The target is a GIY-YIG nuclease family protein from Rhodohalobacter: MGMKRNRHIYHVYILTNRHHTVLYIGMTGKGLFRIKEHIDKVNPGFIKKYNVNKLIYMERFTEVTDAIAREKQLKKWSRKKKEWLIGKDNPEWENLFLKYTKSN

The starting binder is an antibody Fv: VH: EVQLVQSGAEVKKPGASVKVSCKASGFDLTRFRMHWVRQRPGQGLEWIGWIYAGIDKTMFDPKFQGKARITVDASISTAYLELSRLRSDDTAVYYCSRPSDGYWGQGTLVTVSS VL: AVVMTQTPLSLPVTLGQPASISCKSSQSLQRNRGYTSLNWFQQRPGQSPKRLIYLTDTRLSGVPDRFSGSGSGTDFTLKISRVEAEDLGVYYCWQTTHNPSTFGQGTKLEIK

Backbone model:
């Protein structure tokens, strides 16, 4: 009936554009390499219109409720606080898509 | 189009100070770590430090502690490197950079001679 | 500070042959999220440095696929599968995992 110890992985992520003018916060249970396809399905043309094609931050969760709570928390943060968080793990805001789109 | 344009060459006497400018166009430099790197004649690259003005943070290599100061004037989109108490071995080309996306200034030659 | 040691410091090559440059760090560059902030730069004579590789093995856009990066922990390698004349110059590794950021000494790639 209910499944216990589900090992499903959820990610809360931050995307930006080349010039760091837009920060897009989202959550997915369908893996990181398909984020662009998912966003385009929900908001056709969004990636192209805003150029949000750099994955610069992510956090991994095993519980969907924790991921949802974190996503809501991050959306409420100031820009400065989000930038501080990104800088802890990815100080140069390197695009992480290429690390994840080839193997996983 | 992203550009980093640095101020012109400087000639200084030992003991003086110099302030090198780096004007950014095509992006808001407060949203990036802006790095300063020097290269002495015939030698390798030396990292000096960075500024991330968006969160009011700086970092320096200890070798430049008390020697270098890095600032940003966001109103004119310009980063600065100030070096004090210049010595002849401070003669070098000084670069500003946004290295994560491969943008470098053209370099500024600072020559310290008596 | 993390010391980055490159070997060799001078690498004579024959055009069309492979080249390999080593970079070793005094501390692990591994981050919690499974990536390593190790970069490779190329500096041609009289030019500003140019970034080739980031995150150990990821080429920047426009960098030829004859350049490849590899390694983990403290040991890293830049390989050029077939050296071309335009590849001559000095190569630097650079780490940004630890503060302060540090460069290796450079490896001069030159004609044998």
């Amino acid at each position: 009936m209910g499944m216990k110890r589900n090992r499903h992985i959820y990610h809360v992520y931050i995307l930006t554009n080349r010039h760091h003018t837009v920060l897009y916060i989202g959550m997915t249970g369908k893996g990181l390499f398909r984020i662009k396809e998912h966003i385009d399905k929900v908001n056709p043309g969004f990636i192209k219109k805003y150029n949000v094609n750099k994955l610069i931050y992510m956090e991994r969760f095993t519980e969907v409720t924790d991921a949802i709570a974190r996503e809501k928390q991050l959306k409420k943060w100031s820009r400065k606080k989000k930038e501080w968080l990104i800088g802890k793990d990815n100080p140069e805001w390197e695009n992480l898509f290429l690390k994840y789109t080839k193997s996983n | 189009e992203v550009q980093l344009v640095q101020s012109g060459a400087e000639v200084k006497k030992p003991g003086a100070s110099v302030k090198v400018s780096c004007k950014a166009s095509g992006f808001d430099l407060t949203r990036f770590r802006m790095h300063w790197v020097r290269q002495r004649p015939g030698q390798g690259l030396e990292w000096i430090g960075w500024i991330y003005a968006g969160i009011d943070k700086t970092m320096f290599d200890p070798k430049f502690q008390g020697k270098a100061r890095i600032t940003v004037d966001a109103s004119i989109s310009t980063a600065y490197l100030e070096l004090s108490r210049l010595r002849s071995d401070d003669t070098a080309v000084y670069y500003c950079s946004r290295p994560s996306d491969g943008y470098w200034g053209q370099g500024t030659l600072v020559t310290v001679s008596s | 500070a993390v010391v980055m040691t490159q070997t060799p410091l001078s690498l004579p090559v024959t055009l069309g042959q492979p080249a390999s440059i080593s970079c070793k760090s005094s501390q692990s560059l591994q981050r919690n999220r499974g990536y390593t902030s190790l970069n490779w730069f190329q500096q041609r004579p009289g030019q500003s440095p140019k970034r080739l590789i980031y995150l150990t093995d990821t080429r920047l856009s426009g960098v030829p696929d004859r350049f490849s990066g590899s390694g983990s922990g403290t040991d890293f390698t830049l390989k050029i599968s077939r050296v071309e004349a335009e590849d001559l110059g000095v190569y630097y590794c650079w780490q940004t995992t630890h503060n302060p950021s540090t460069f290796g000494q450079g490896t001069k790639l030159e004609i044998k």

H: and L: mark heavy- and light-chain residues, numbered sequentially along each chain; target residues have no prefix. Initially, the heavy chain meets the R18–H20 loop, a helix bearing K80 and E83, and loop residues P91 and E92. The light chain reaches M58, K88, D89 and the E94–K99 stretch. All structures and outcomes are computed rather than measured, with a model scoring each interface.

Trial 1, L:T96→N, gives a large predicted gain over the start. Threonine only grazes P91 and E92, whereas asparagine hydrogen-bonds to E92, probably because its amide reaches farther from CDR-L3. H:P99 also settles against E92 and H:R33 bonds to the G87 backbone, although H:Y103 loses its bond to R18. This becomes the baseline, the design that further substitutions build on.

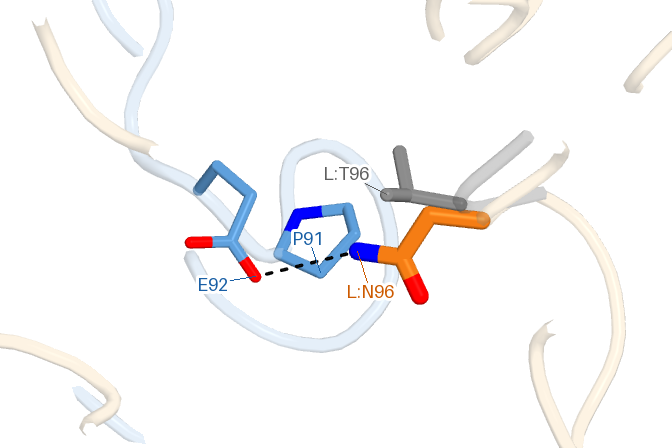
L:T96→N beside P91 and E92, with the old side chain gray, the new one orange and target residues blue. Only one of the repeated predictions is pictured each time, with dashes for its possible hydrogen bonds; a bond that most other predictions lack is treated as absent in the text.

In trial 2, H:R33→Q makes the modelled interaction much weaker. The CDR-H1 arginine hydrogen-bonds to the backbone of G87 and P91 and lies against P91 and E92. Glutamine keeps only the P91 packing, suggesting that arginine's length and multiple donors matter here. The baseline stands.

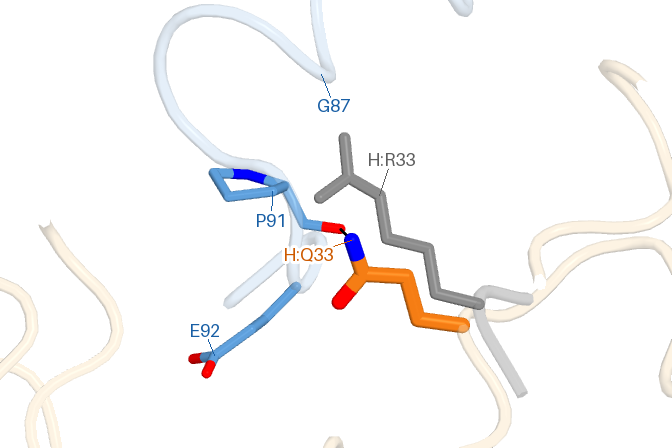
H:R33→Q with G87, P91 and E92.

Trial 3 is H:Y52→H, and predicted affinity falls sharply. The CDR-H2 tyrosine both packs against and hydrogen-bonds to E83. Histidine, presumably too short, finds no stable partner. New contacts appear elsewhere, but the H:R33 backbone bonds and the H:D56 salt bridge to K80 disappear. Tyrosine stays.

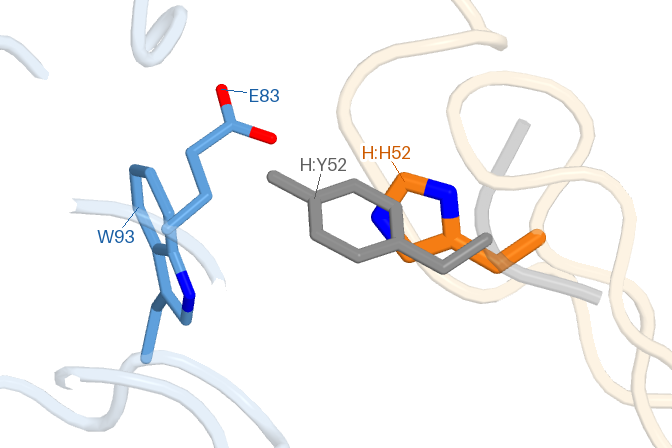
H:Y52→H with E83 and W93.

Trial 4, H:R33→Q/H:H35→F/H:S100→R, is far inferior by the score and is dropped. The model cannot place this variant reliably, so its contacts are unknown. All three original residues lie near E92. Phenylalanine cannot reproduce the H:H35 hydrogen bond to it, but the glutamine is already costly alone, so the other substitutions cannot be judged.

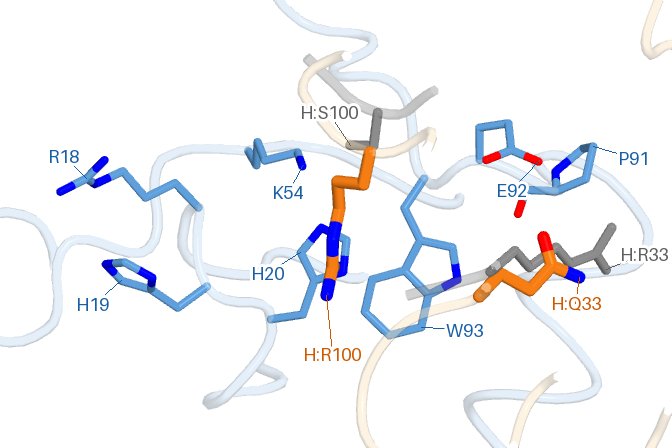
H:S100→R/H:R33→Q overlaid on the baseline pose, with H20, K54, P91 and E92.

Trial 5 combines H:R31→Y/H:Y52→R/H:I55→E/H:D56→Q, for a large predicted loss. H:Y31 keeps a backbone bond to H20 and adds packing, but gives up a salt bridge to E83. H:R52 merely brushes E83, and H:Q56 loses the K80 salt bridge. Where isoleucine rests against K80 and W84, H:E55 puts a negative charge near E83. Together these probably loosen the hold on the helix, and none is kept.

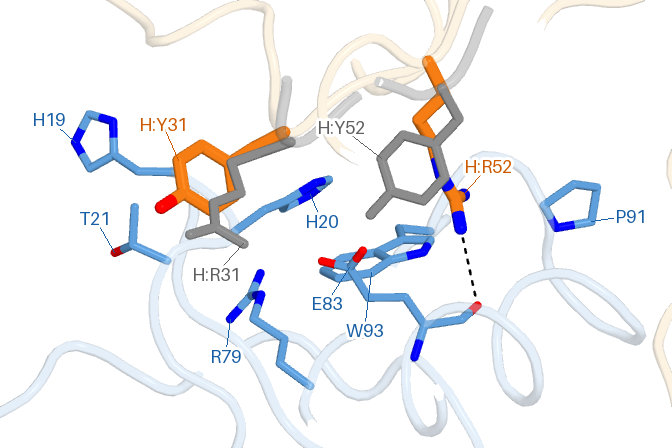
H:R31→Y/H:Y52→R with H20, T21, R79, E83 and W93.

With H:R31→E/H:S100→T/L:R33→H in trial 6, predicted affinity falls steeply. No trustworthy pose emerges. In the baseline, H:R31 pairs with E83, while L:R33 pairs with E59 and D89 and hydrogen-bonds to Y57. Removing both arginines and adding an acid may suit these acidic partners poorly. The baseline is retained.

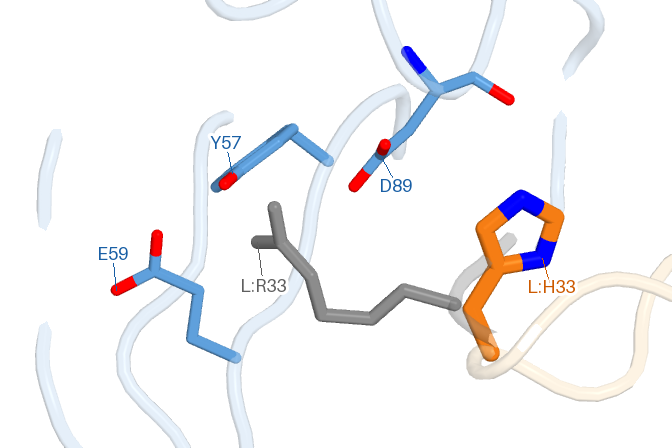
L:R33→H overlaid on the baseline pose, with Y57, E59 and D89.

Trial 7, H:G102→D/L:R33→N/L:L60→D/L:T97→S, scores about level and is not adopted. L:N33 makes just a hydrogen bond to D89, but L:R31 picks up a salt bridge there, perhaps compensating. The other substituted positions have no stable contact before or after. H:R33 loses its G87 bond, so that bond alone seems dispensable.

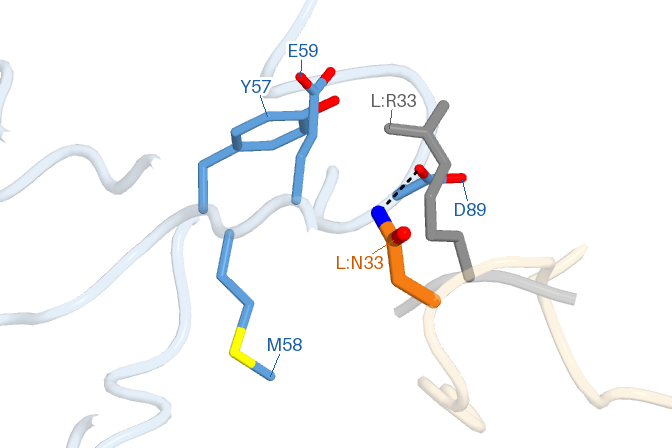
L:R33→N with Y57, M58, E59 and D89.

Trial 8 brings H:Y52→L/H:G54→K/H:P99→A/L:R33→P, and the modelled interaction gets far weaker. Neither H:L52 nor H:K54 engages E83, alanine hardly reaches E92, and proline forfeits the L:R33 salt bridges. Losing the tyrosine could explain much of this, as trial 3 suggests, though the effects are not separated here. The set is discarded.

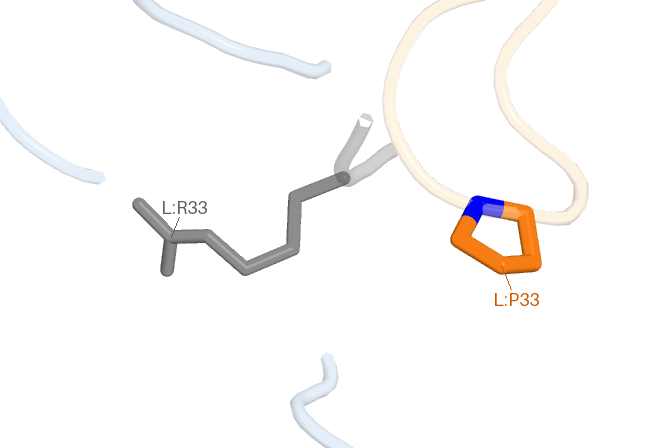
L:R33→P, with the baseline binder overlaid on the new pose.

In trial 9, L:Y35→A leaves predicted affinity essentially unchanged. The CDR-L1 tyrosine lies against M58 and L96, while alanine touches K99 instead. The aromatic ring apparently offers little net benefit, but it remains in the baseline.

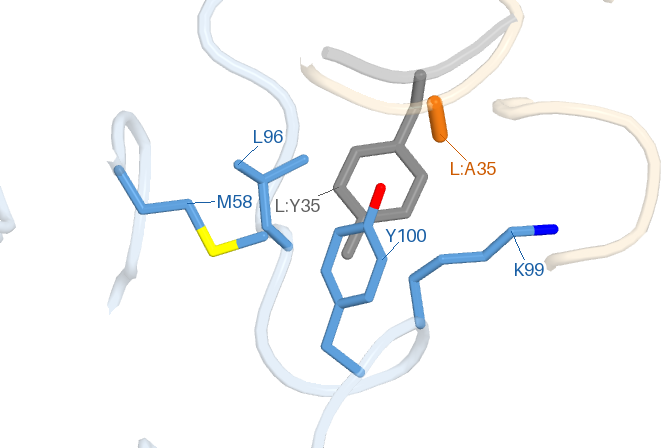
L:Y35→A with M58, L96, K99 and Y100.

Trial 10, L:R33→F/L:Y35→P/L:S37→Y, is superior by the score. Serine has no stable contact, but L:Y37 lies across D89, N90, P91 and E94, hydrogen-bonding to N90 and the D89 backbone. L:F33 trades salt bridges for packing against R60, L:P35 retains the L96 contact, and L:R31 pairs with D89. A tyrosine filling unused space along the loop is a plausible explanation, though it is never tested alone. All three enter the baseline.

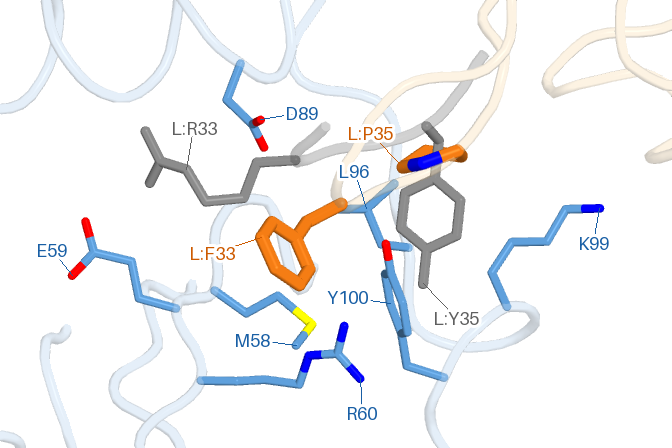
L:R33→F/L:Y35→P with M58, E59, R60, D89 and L96.

Trial 11 makes H:S100→F, a predicted loss. The CDR-H3 serine sits lightly among H20, K54 and E92. Phenylalanine presses against E92, but H:P99 loses its own packing there and L:Y54 comes off E94. The bulky ring may crowd its neighbours out of position, and serine is kept.

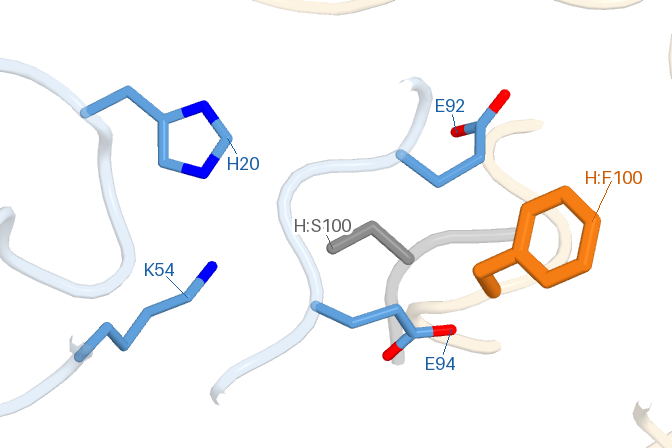
H:S100→F with H20, K54, E92 and E94.

In trial 12, H:R31→L/H:I55→L/L:T58→V greatly weakens the modelled interaction. The Fv docks differently, with H:L55 against H8 and T62, H:L31 skimming the same patch, and L:V58 against Q73. The H:R31 bonds to H20 and E83 are gone, but contacts in such a different pose cannot identify the cause. The baseline holds.

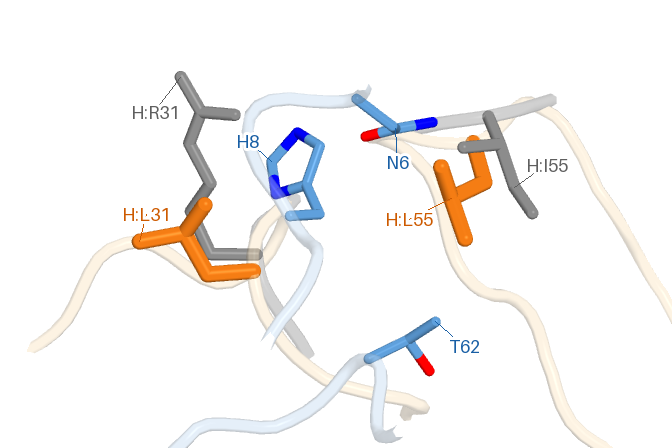
H:R31→L/H:I55→L with N6, H8 and T62, the baseline binder overlaid on the new pose.

Trial 13 is H:G54→N/H:I55→L/L:G34→R/L:T58→V, and predicted affinity rises. Two glycines with only glancing contacts acquire polar side chains: H:N54 hydrogen-bonds to E83, and L:R34 forms a salt bridge with D89. H:L55 adds E83 to the K80 and W84 packing, and L:V58 sits closer against L98 and K99 than threonine does. The salt bridges from H:R31 to E83 and H:D56 to K80 lapse. All four substitutions are carried forward. Since two also appear in trial 12, H:R31→L is the likeliest cause of that loss.

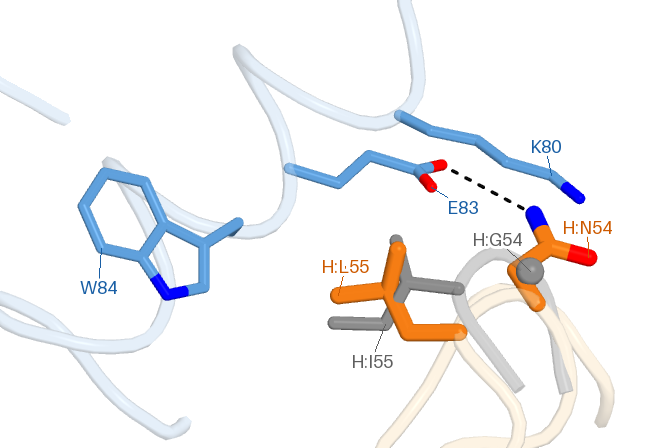
H:I55→L/H:G54→N with K80, E83 and W84.

Trial 14, H:F32→L, produces a large predicted loss. Phenylalanine rests against H20, which leucine scarcely reaches. H:R33 and H:P99 also stop packing against E92, hinting that the ring helps position the heavy-chain loops. Phenylalanine stays.

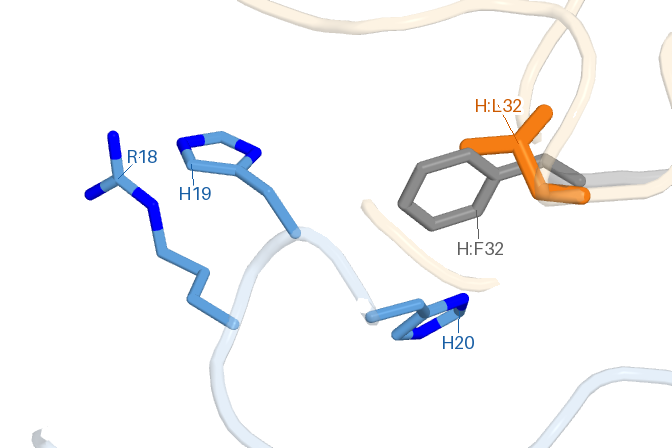
H:F32→L with R18, H19 and H20.

Trial 15, L:V58→L, is comparable to the baseline by the score. Valine contacts L98 and K99 from CDR-L2, and leucine only L98. The extra bulk seems to add nothing, and valine is retained.

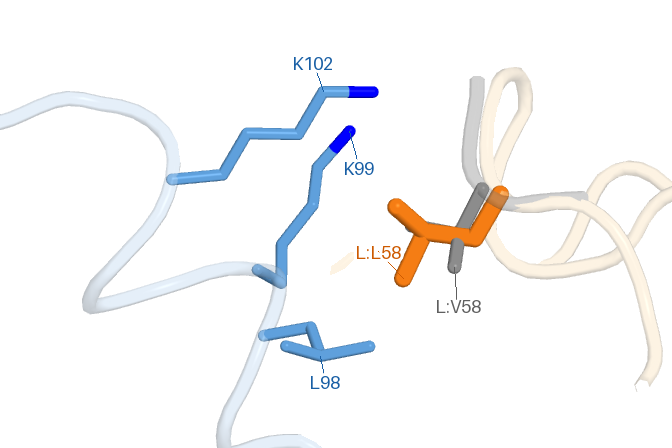
L:V58→L with L98, K99 and K102.

The best design comes from trial 13 and is far superior to the start by the score, with a confidently predicted interface. It carries H:G54→N/H:I55→L and L:R33→F/L:G34→R/L:Y35→P/L:S37→Y/L:T58→V/L:T96→N.

Its sequence is: VH: EVQLVQSGAEVKKPGASVKVSCKASGFDLTRFRMHWVRQRPGQGLEWIGWIYANLDKTMFDPKFQGKARITVDASISTAYLELSRLRSDDTAVYYCSRPSDGYWGQGTLVTVSS VL: AVVMTQTPLSLPVTLGQPASISCKSSQSLQRNFRPTYLNWFQQRPGQSPKRLIYLTDVRLSGVPDRFSGSGSGTDFTLKISRVEAEDLGVYYCWQNTHNPSTFGQGTKLEIK

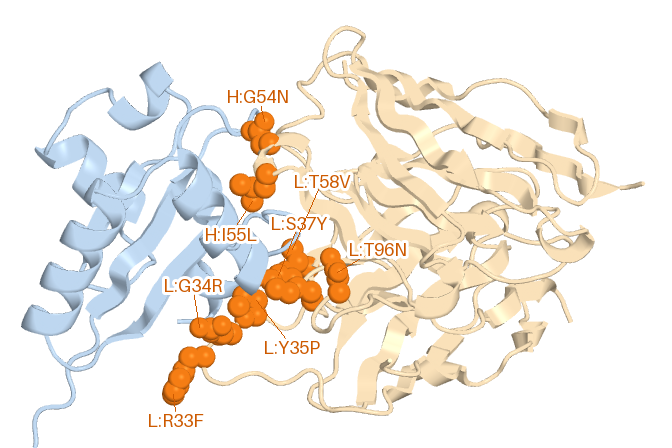
The final complex, with the target pale blue, the binder pale orange and side chains that differ from the start as orange spheres.

The predictions favor a binder that surrounds the D89–E94 stretch with hydrogen-bond donors and close packing. The clearest single-substitution evidence supports an amide at L:96 for E92 and arginine at H:33 for the neighbouring backbone. It also supports tyrosine at H:52 for E83 and an aromatic ring at H:32 against H20.

L:Y37 along the loop, L:R34 opposite D89, H:N54 beside E83, and aliphatic side chains at H:55 and L:58 are favored only as members of groups. L:33 and L:35 appear more tolerant. The predictions argue against shortening H:F32, H:R33 or H:Y52 and against bulk at H:100. Less certainly, they disfavor replacing H:R31 or placing an acid near E83.